Student: How does a binder grip a site where an exposed strand offers backbone hydrogen bonds, while the helix beside it mixes greasy side chains with acidic ones? The target is a cation transporter dimerization domain-containing protein from Bacillales, and the binder is an 84-residue minibinder.

Target: MEGTPKGSSLEKVMETIHAVKGVLNVHDLHVWSITSGKNALSCHVVLNNQISFLESQVILREIESKLQHQEIEHATIQLENEEHPHDESAICSTTKREGHH

Starting binder: PPPAYLRGTLFYDRGYRVIIIIDEEAKYIVTAKVKDKNGNVVLIVKVDKNGNVVVEQYEKSKKVEKVKRRVLRIVRRMAYEILN

Computed backbone of the complex, before any changes:
């Protein structure tokens, strides 16, 4: 059993999150191994700006529930509202390596 | 943020899902898959450690060509930041 996450598993994780109704984009997603077969995840999830705070908490719970089936032991999810449709700067920023301020 | 083995992003463009995975230790450091609403892969763009770009296109339509141009721009920028 491999302890390192694979790209195909990450694709499935991102598609799982995106399938939750109200999720527009997933960005700044990082996945790392805690131990063999146990992974941690952090990401930003962009929600439709019509979604209320209460609705956002329901969506968050659904995402967390679905991730439990994907070998993600710990997930830190920052919810964001849609700011500017088609803003490539936000999309590109998820690719930068940590180490910049 | 903690170190990461893999990074990724997923966004929607013109009716297609764009899924980008970054793995700096793989042969292809950046891989983008573009899927239609039914989950069919219509485009794959990959960049290797030397910055060489491979494009595998399954569907040719005006919308896919626009998505391809955007994906190429994003993937090249990501690869540039990794390699420099």
């Amino acid at each position: 059993m491999e302890g390192t996450p694979k790209g195909s598993s990450l694709e499935k994780v991102m598609e799982t999150i995106h399938a939750v109704k109200g999720v527009l984009n997933v960005h700044d997603l990082h996945v790392w191994s805690i131990t063999s077969g146990k992974n941690a995840l952090s990401c930003h999830v962009v929600l439709n700006n019509q979604i209320s705070f209460l609705e956002s908490q329901v969506i968050l719970r659904e995402i967390e529930s679905k991730l439990q089936h994907q070998e993600i032991e710990h997930a830190t999810i920052q919810l964001e509202n849609e700011e500017h449709p088609h803003d490539e700067s936000a999309i590109c920023s998820t690719t930068k390596r940590e180490g910049h301020h | 943020p903690p170190p990461a083995y893999l990074r990724g992003t997923l966004f929607y463009d013109r009716g297609y899902r764009v899924i980008i995975i970054i793995d700096e230790e793989a042969k292809y450091i950046v891989t983008a898959k573009v899927k239609d609403k039914n989950g069919n892969v219509v485009l794959i763009v990959k960049v290797d450690k030397n910055g060489n770009v491979v494009v595998e296109q399954y569907e040719k339509s005006k919308k896919v060509e626009k998505v391809k141009r955007r994906v190429l721009r994003i993937v090249r920028r990501m690869a540039y930041e990794i390699l420099n």

Tutor: The binder's first strand pairs with the target's strand at V26, L29 and V31, while its second lies against the helix bearing target E11, M14 and E15. Every structure and binding effect here is computed, not measured.

Student: I need a binder at least as good as this one. Does L6P clear that bar?

Tutor: Yes, it is predicted to match it. Binder L6, in the first strand, rests against target P5, K6 and L10. Proline only grazes the target and lacks a backbone NH. Pairing with target V31 disappears, but binder G8 gains a backbone bond to target D28, perhaps compensating. We keep the starting design.

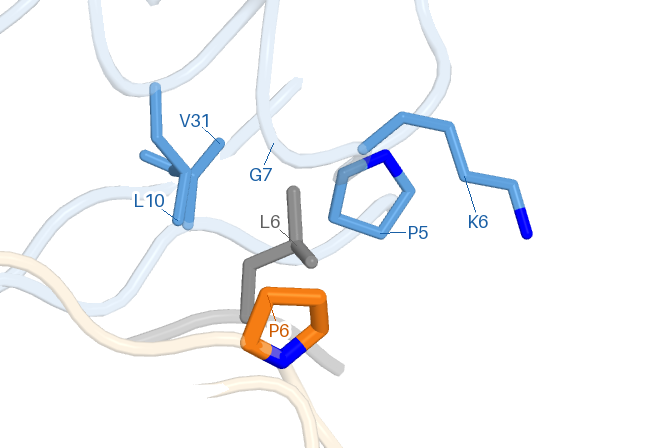
L6P beside target P5, K6, L10 and V31, with the old side chain gray, the new one orange and target residues blue. Throughout, dashed lines are the polar contacts of just the one model drawn; the description keeps to bonds found in a majority of the models.

Student: Tell me plainly whether L6G with E24K helps or harms binding.

Tutor: Neither, really, as modelled. Glycine gives up leucine's packing but keeps the backbone bond to target V31. Binder loop position 24 has no lasting contact with either charge. Neither swap is kept.

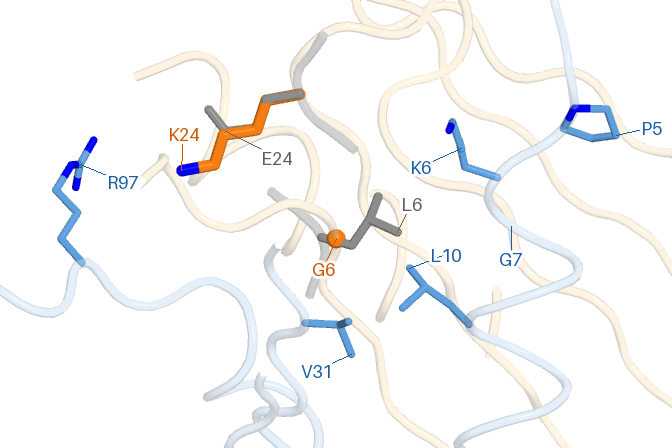
L6G and E24K, with target P5, K6, L10, V31 and R97.

Student: Would you call the binder stronger or weaker with I21M?

Tutor: Stronger, by prediction. In the second strand, methionine keeps isoleucine's contacts with target L10, E11 and M14, though not G7. Its flexible, unbranched chain may fit the helix better, but the contacts alone don't explain the gain. This becomes the working design.

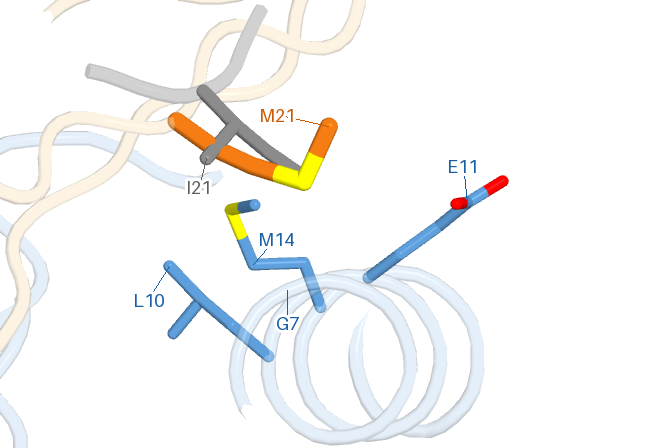
I21M against target G7, L10, E11 and M14.

Student: Does it bind better with P2L and I19N?

Tutor: No, it is predicted to be far worse. Binder loop position 2 makes no stable contact either way. In the second strand, I19 lies against target E11 and E15, whereas the polar asparagine rests on M14 instead. That change is the likelier cause, though the swaps come together. Both are dropped.

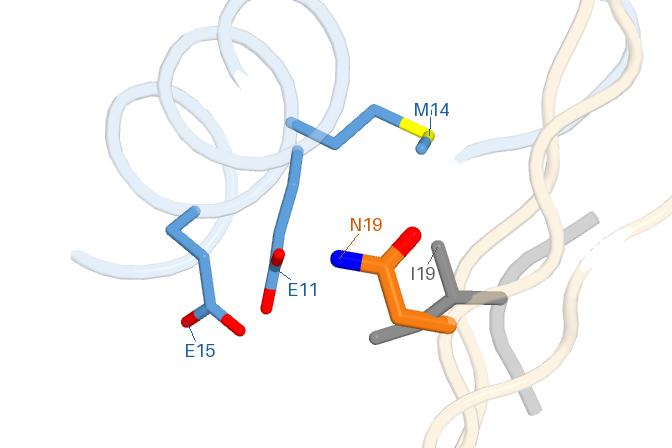
I19N near target E11, M14 and E15.

Student: Suppose someone swapped in I20E and R73H. Would that be an upgrade?

Tutor: No, a predicted downgrade. Second-strand position 20 only brushes target M14, and helix position 73 has no firm contact, before or after. Yet the binder shifts, losing T9's hydrogen bond to target V26 and F11's packing on target I91. A new charge might disturb the binder's own fold. Neither is kept.

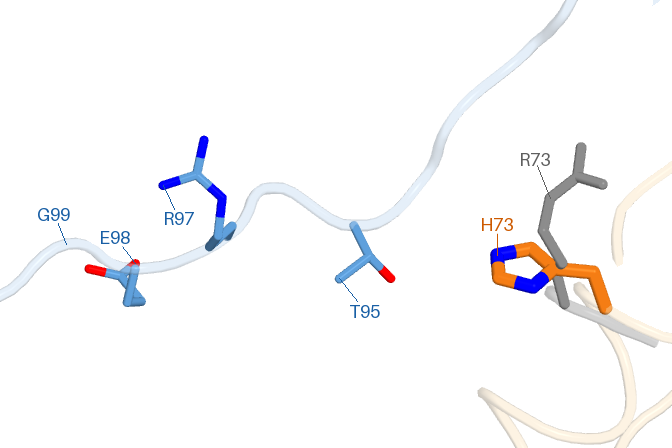
R73H with target T95, R97, E98 and G99.

Student: Hypothetically, would I19V make binding worse or better?

Tutor: Much worse, the prediction says. Valine is just one carbon smaller, yet it scarcely reaches target E11 and M14 and loses E15. As with asparagine, the packing on the glutamates goes, suggesting that isoleucine's reach matters. I19 stays.

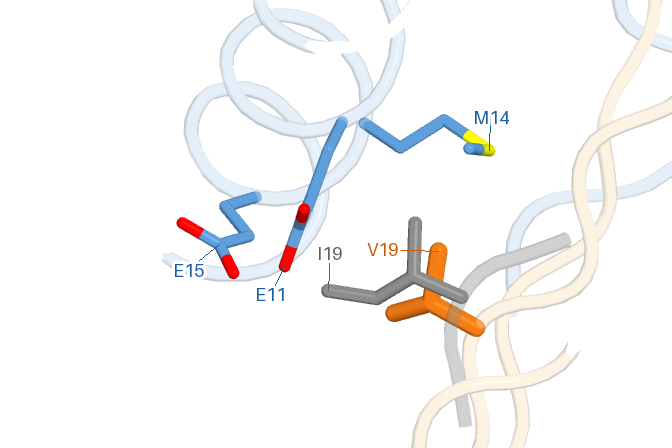
I19V beside target E11, M14 and E15.

Student: Does T9A with K46R at least equal the working design?

Tutor: Yes, and it is predicted to surpass it. In the first strand, alanine still touches target H27 but loses threonine's hydrogen bond to the V26 backbone. Position 46, in the fourth strand, has no persistent target contact either way. The contacts don't explain the gain, and neither swap can claim it alone. Both are carried forward.

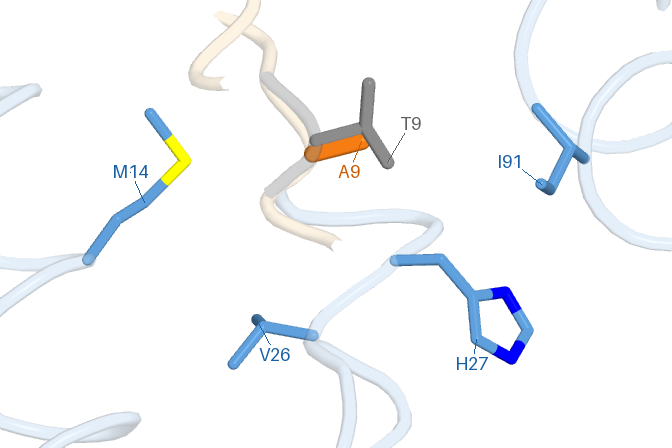
T9A with target M14, V26, H27 and I91.

Student: Does L10D help or harm?

Tutor: It harms predicted binding badly. Binder L10, in the first strand, nestles against target M14, E15 and H18. Aspartate gains a hydrogen bond to H18, but binder R17 loses its salt bridge to E15, and binder I19 its packing on E11 and E15. An acid is probably unwelcome beside this acidic helix. Leucine stays.

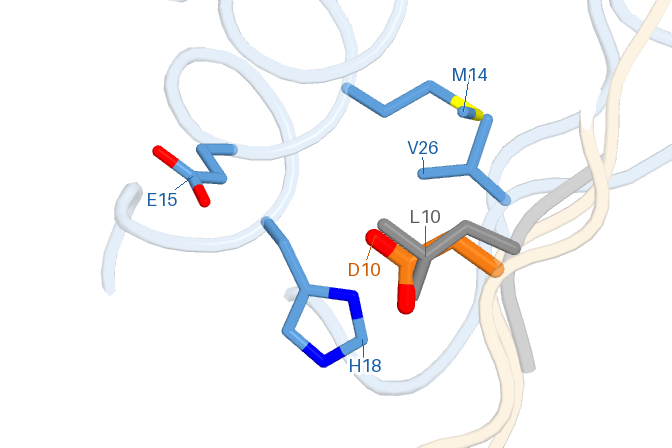
L10D among target M14, E15, H18 and V26.

Student: With L6P on the current working design, is the binder stronger or weaker?

Tutor: Far weaker, as computed. The binder shifts, and position 6 trades target P5, K6, L10 and its V31 backbone bond for D28, H30 and T94. Proline's missing NH may let the strand slip, but the same swap is tolerated in the starting design, so context evidently matters. It is dropped.

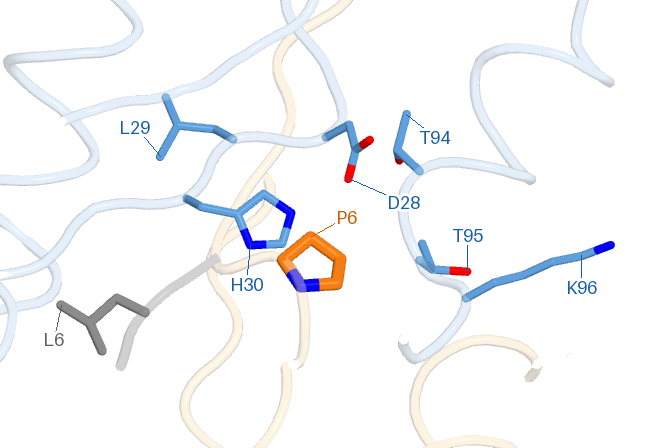
L6P, with the old binder laid onto the new pose, near target D28, H30 and T94.

Student: Does it bind better with Y12M?

Tutor: Yes, better in the model. This first-strand position keeps its contact with target H18 and loses a backbone bond to N25. Elsewhere, binder R7 gains packing and a hydrogen bond at target T95, and binder I74 meets target E88. The slimmer side chain may let the interface settle differently. This is the new working design.

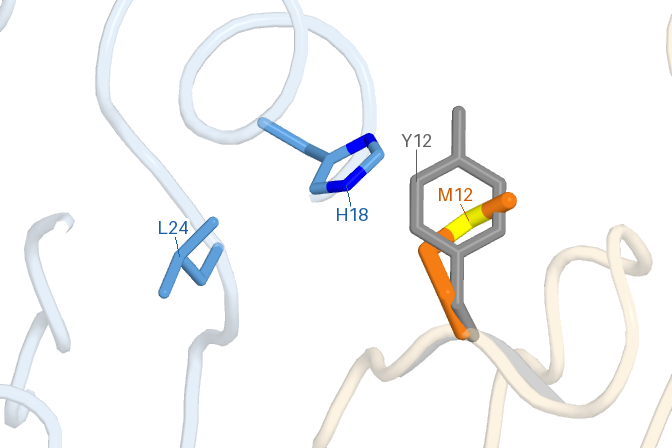
Y12M beside target H18 and L24.

Student: Would L10S with M12S be an upgrade?

Tutor: No, the prediction is a downgrade. Binder S10 hydrogen-bonds to target H18 but gives up leucine's packing on the helix, and S12 hardly touches the H18 that methionine covers. Binder R17 also loses its bridge to target E15. Lost hydrophobic contact is a plausible cause, though either swap could be responsible. Neither is kept.

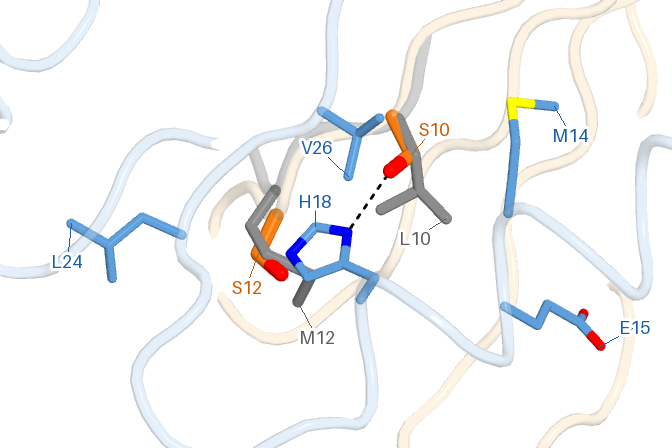
L10S and M12S with target M14, E15, H18, L24 and V26.

Student: Would G8L with M21I make it worse or better?

Tutor: Far worse, by prediction. In the first strand, leucine keeps glycine's backbone bond to target L29 and adds packing on target L10, M14 and L29. Isoleucine at 21 loses target L10. Binder Y5 lets go of target H30, the R17 bridge breaks, and binder R7 nears the like-charged target R97. Crowding at 8 is plausible, but this also undoes a favorable swap. Both are dropped.

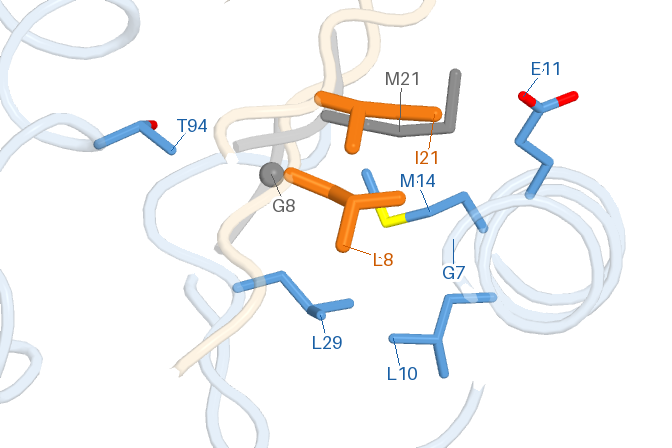
G8L and M21I near target L10, E11, M14 and L29.

Student: Does R73H alone hold its own against the working design?

Tutor: Yes, it is expected to match it. Binder R73 now forms a salt bridge with target E88, which histidine merely skims, so that bridge seems dispensable. This points toward I20E in the earlier pair, although the background differs. We keep R73.

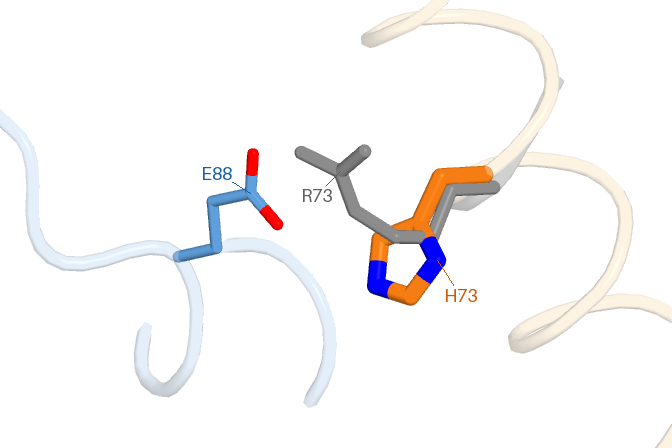
R73H beside target E88.

Student: Plainly, does P1E help or harm?

Tutor: Neither, in the prediction. The binder's first residue has no regular target contact in either form. Binder R7 loses its hold on target T95 at no evident cost, which cautions against crediting that contact for Y12M's gain. P1 stays.

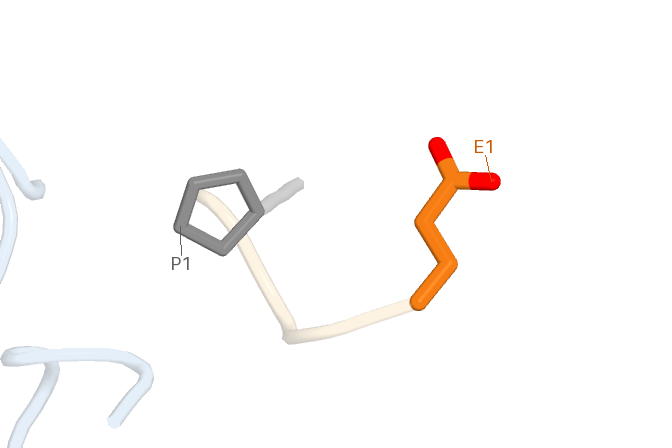
P1E, with the old binder laid onto the new pose and no target residue close enough to draw.

Student: Stronger or weaker with Y5L?

Tutor: Neither; predicted binding is comparable. Early in the first strand, tyrosine hydrogen-bonds to target H30 and lies against H30, W32 and R97. Leucine retains only the H30 packing, so the ring and hydroxyl appear optional. The working design is unchanged.

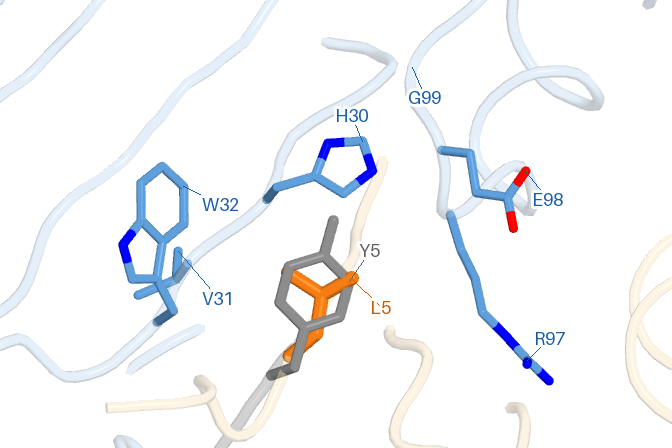
Y5L near target H30, W32 and R97.

Student: Does it bind better with L10Y?

Tutor: No, worse as modelled. Tyrosine keeps leucine's contacts and adds packing on target V26, but binder R17 again loses target E15. That bridge goes with aspartate and serine too, suggesting that leucine's size and greasiness together suit this spot. L10 stays.

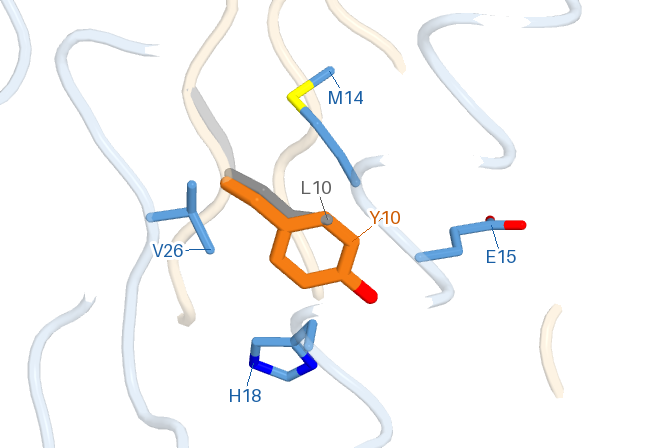
L10Y against target M14, E15, H18 and V26.

Student: Which design is best overall?

Tutor: The one carrying I21M, T9A, K46R and Y12M. It is predicted to bind far better than the start, with a confidently modelled interface.

Final binder: PPPAYLRGALFMDRGYRVIIMIDEEAKYIVTAKVKDKNGNVVLIVRVDKNGNVVVEQYEKSKKVEKVKRRVLRIVRRMAYEILN

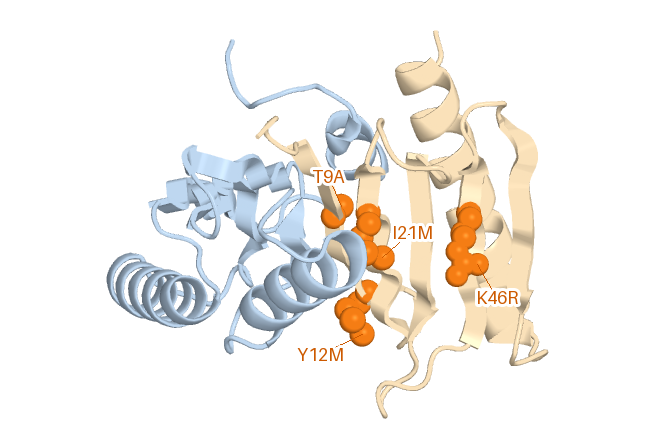
The final complex, with the target pale blue, the binder pale orange and side chains that differ from the start as orange spheres.

Student: So what does this target want?

Tutor: The predictions favor a strand paired with target V26, L29 and V31, plus well-fitted hydrophobic side chains against the neighboring helix: leucine at binder 10, isoleucine at 19, and methionine at 12 and 21. Binder R17, K33 and K35 supply positive charge for target E11 and E15, though none is swapped directly. Binder positions 1, 5 and 73 tolerate the changes tried.

The predictions disfavor polar or bulkier residues at 10, shorter ones at 19, and proline at 6 in the improved binder. Bulk at 8 and acid at 20 are suspect, but appear only in paired swaps. Here, fit seems to matter more than an extra hydrogen bond or contact.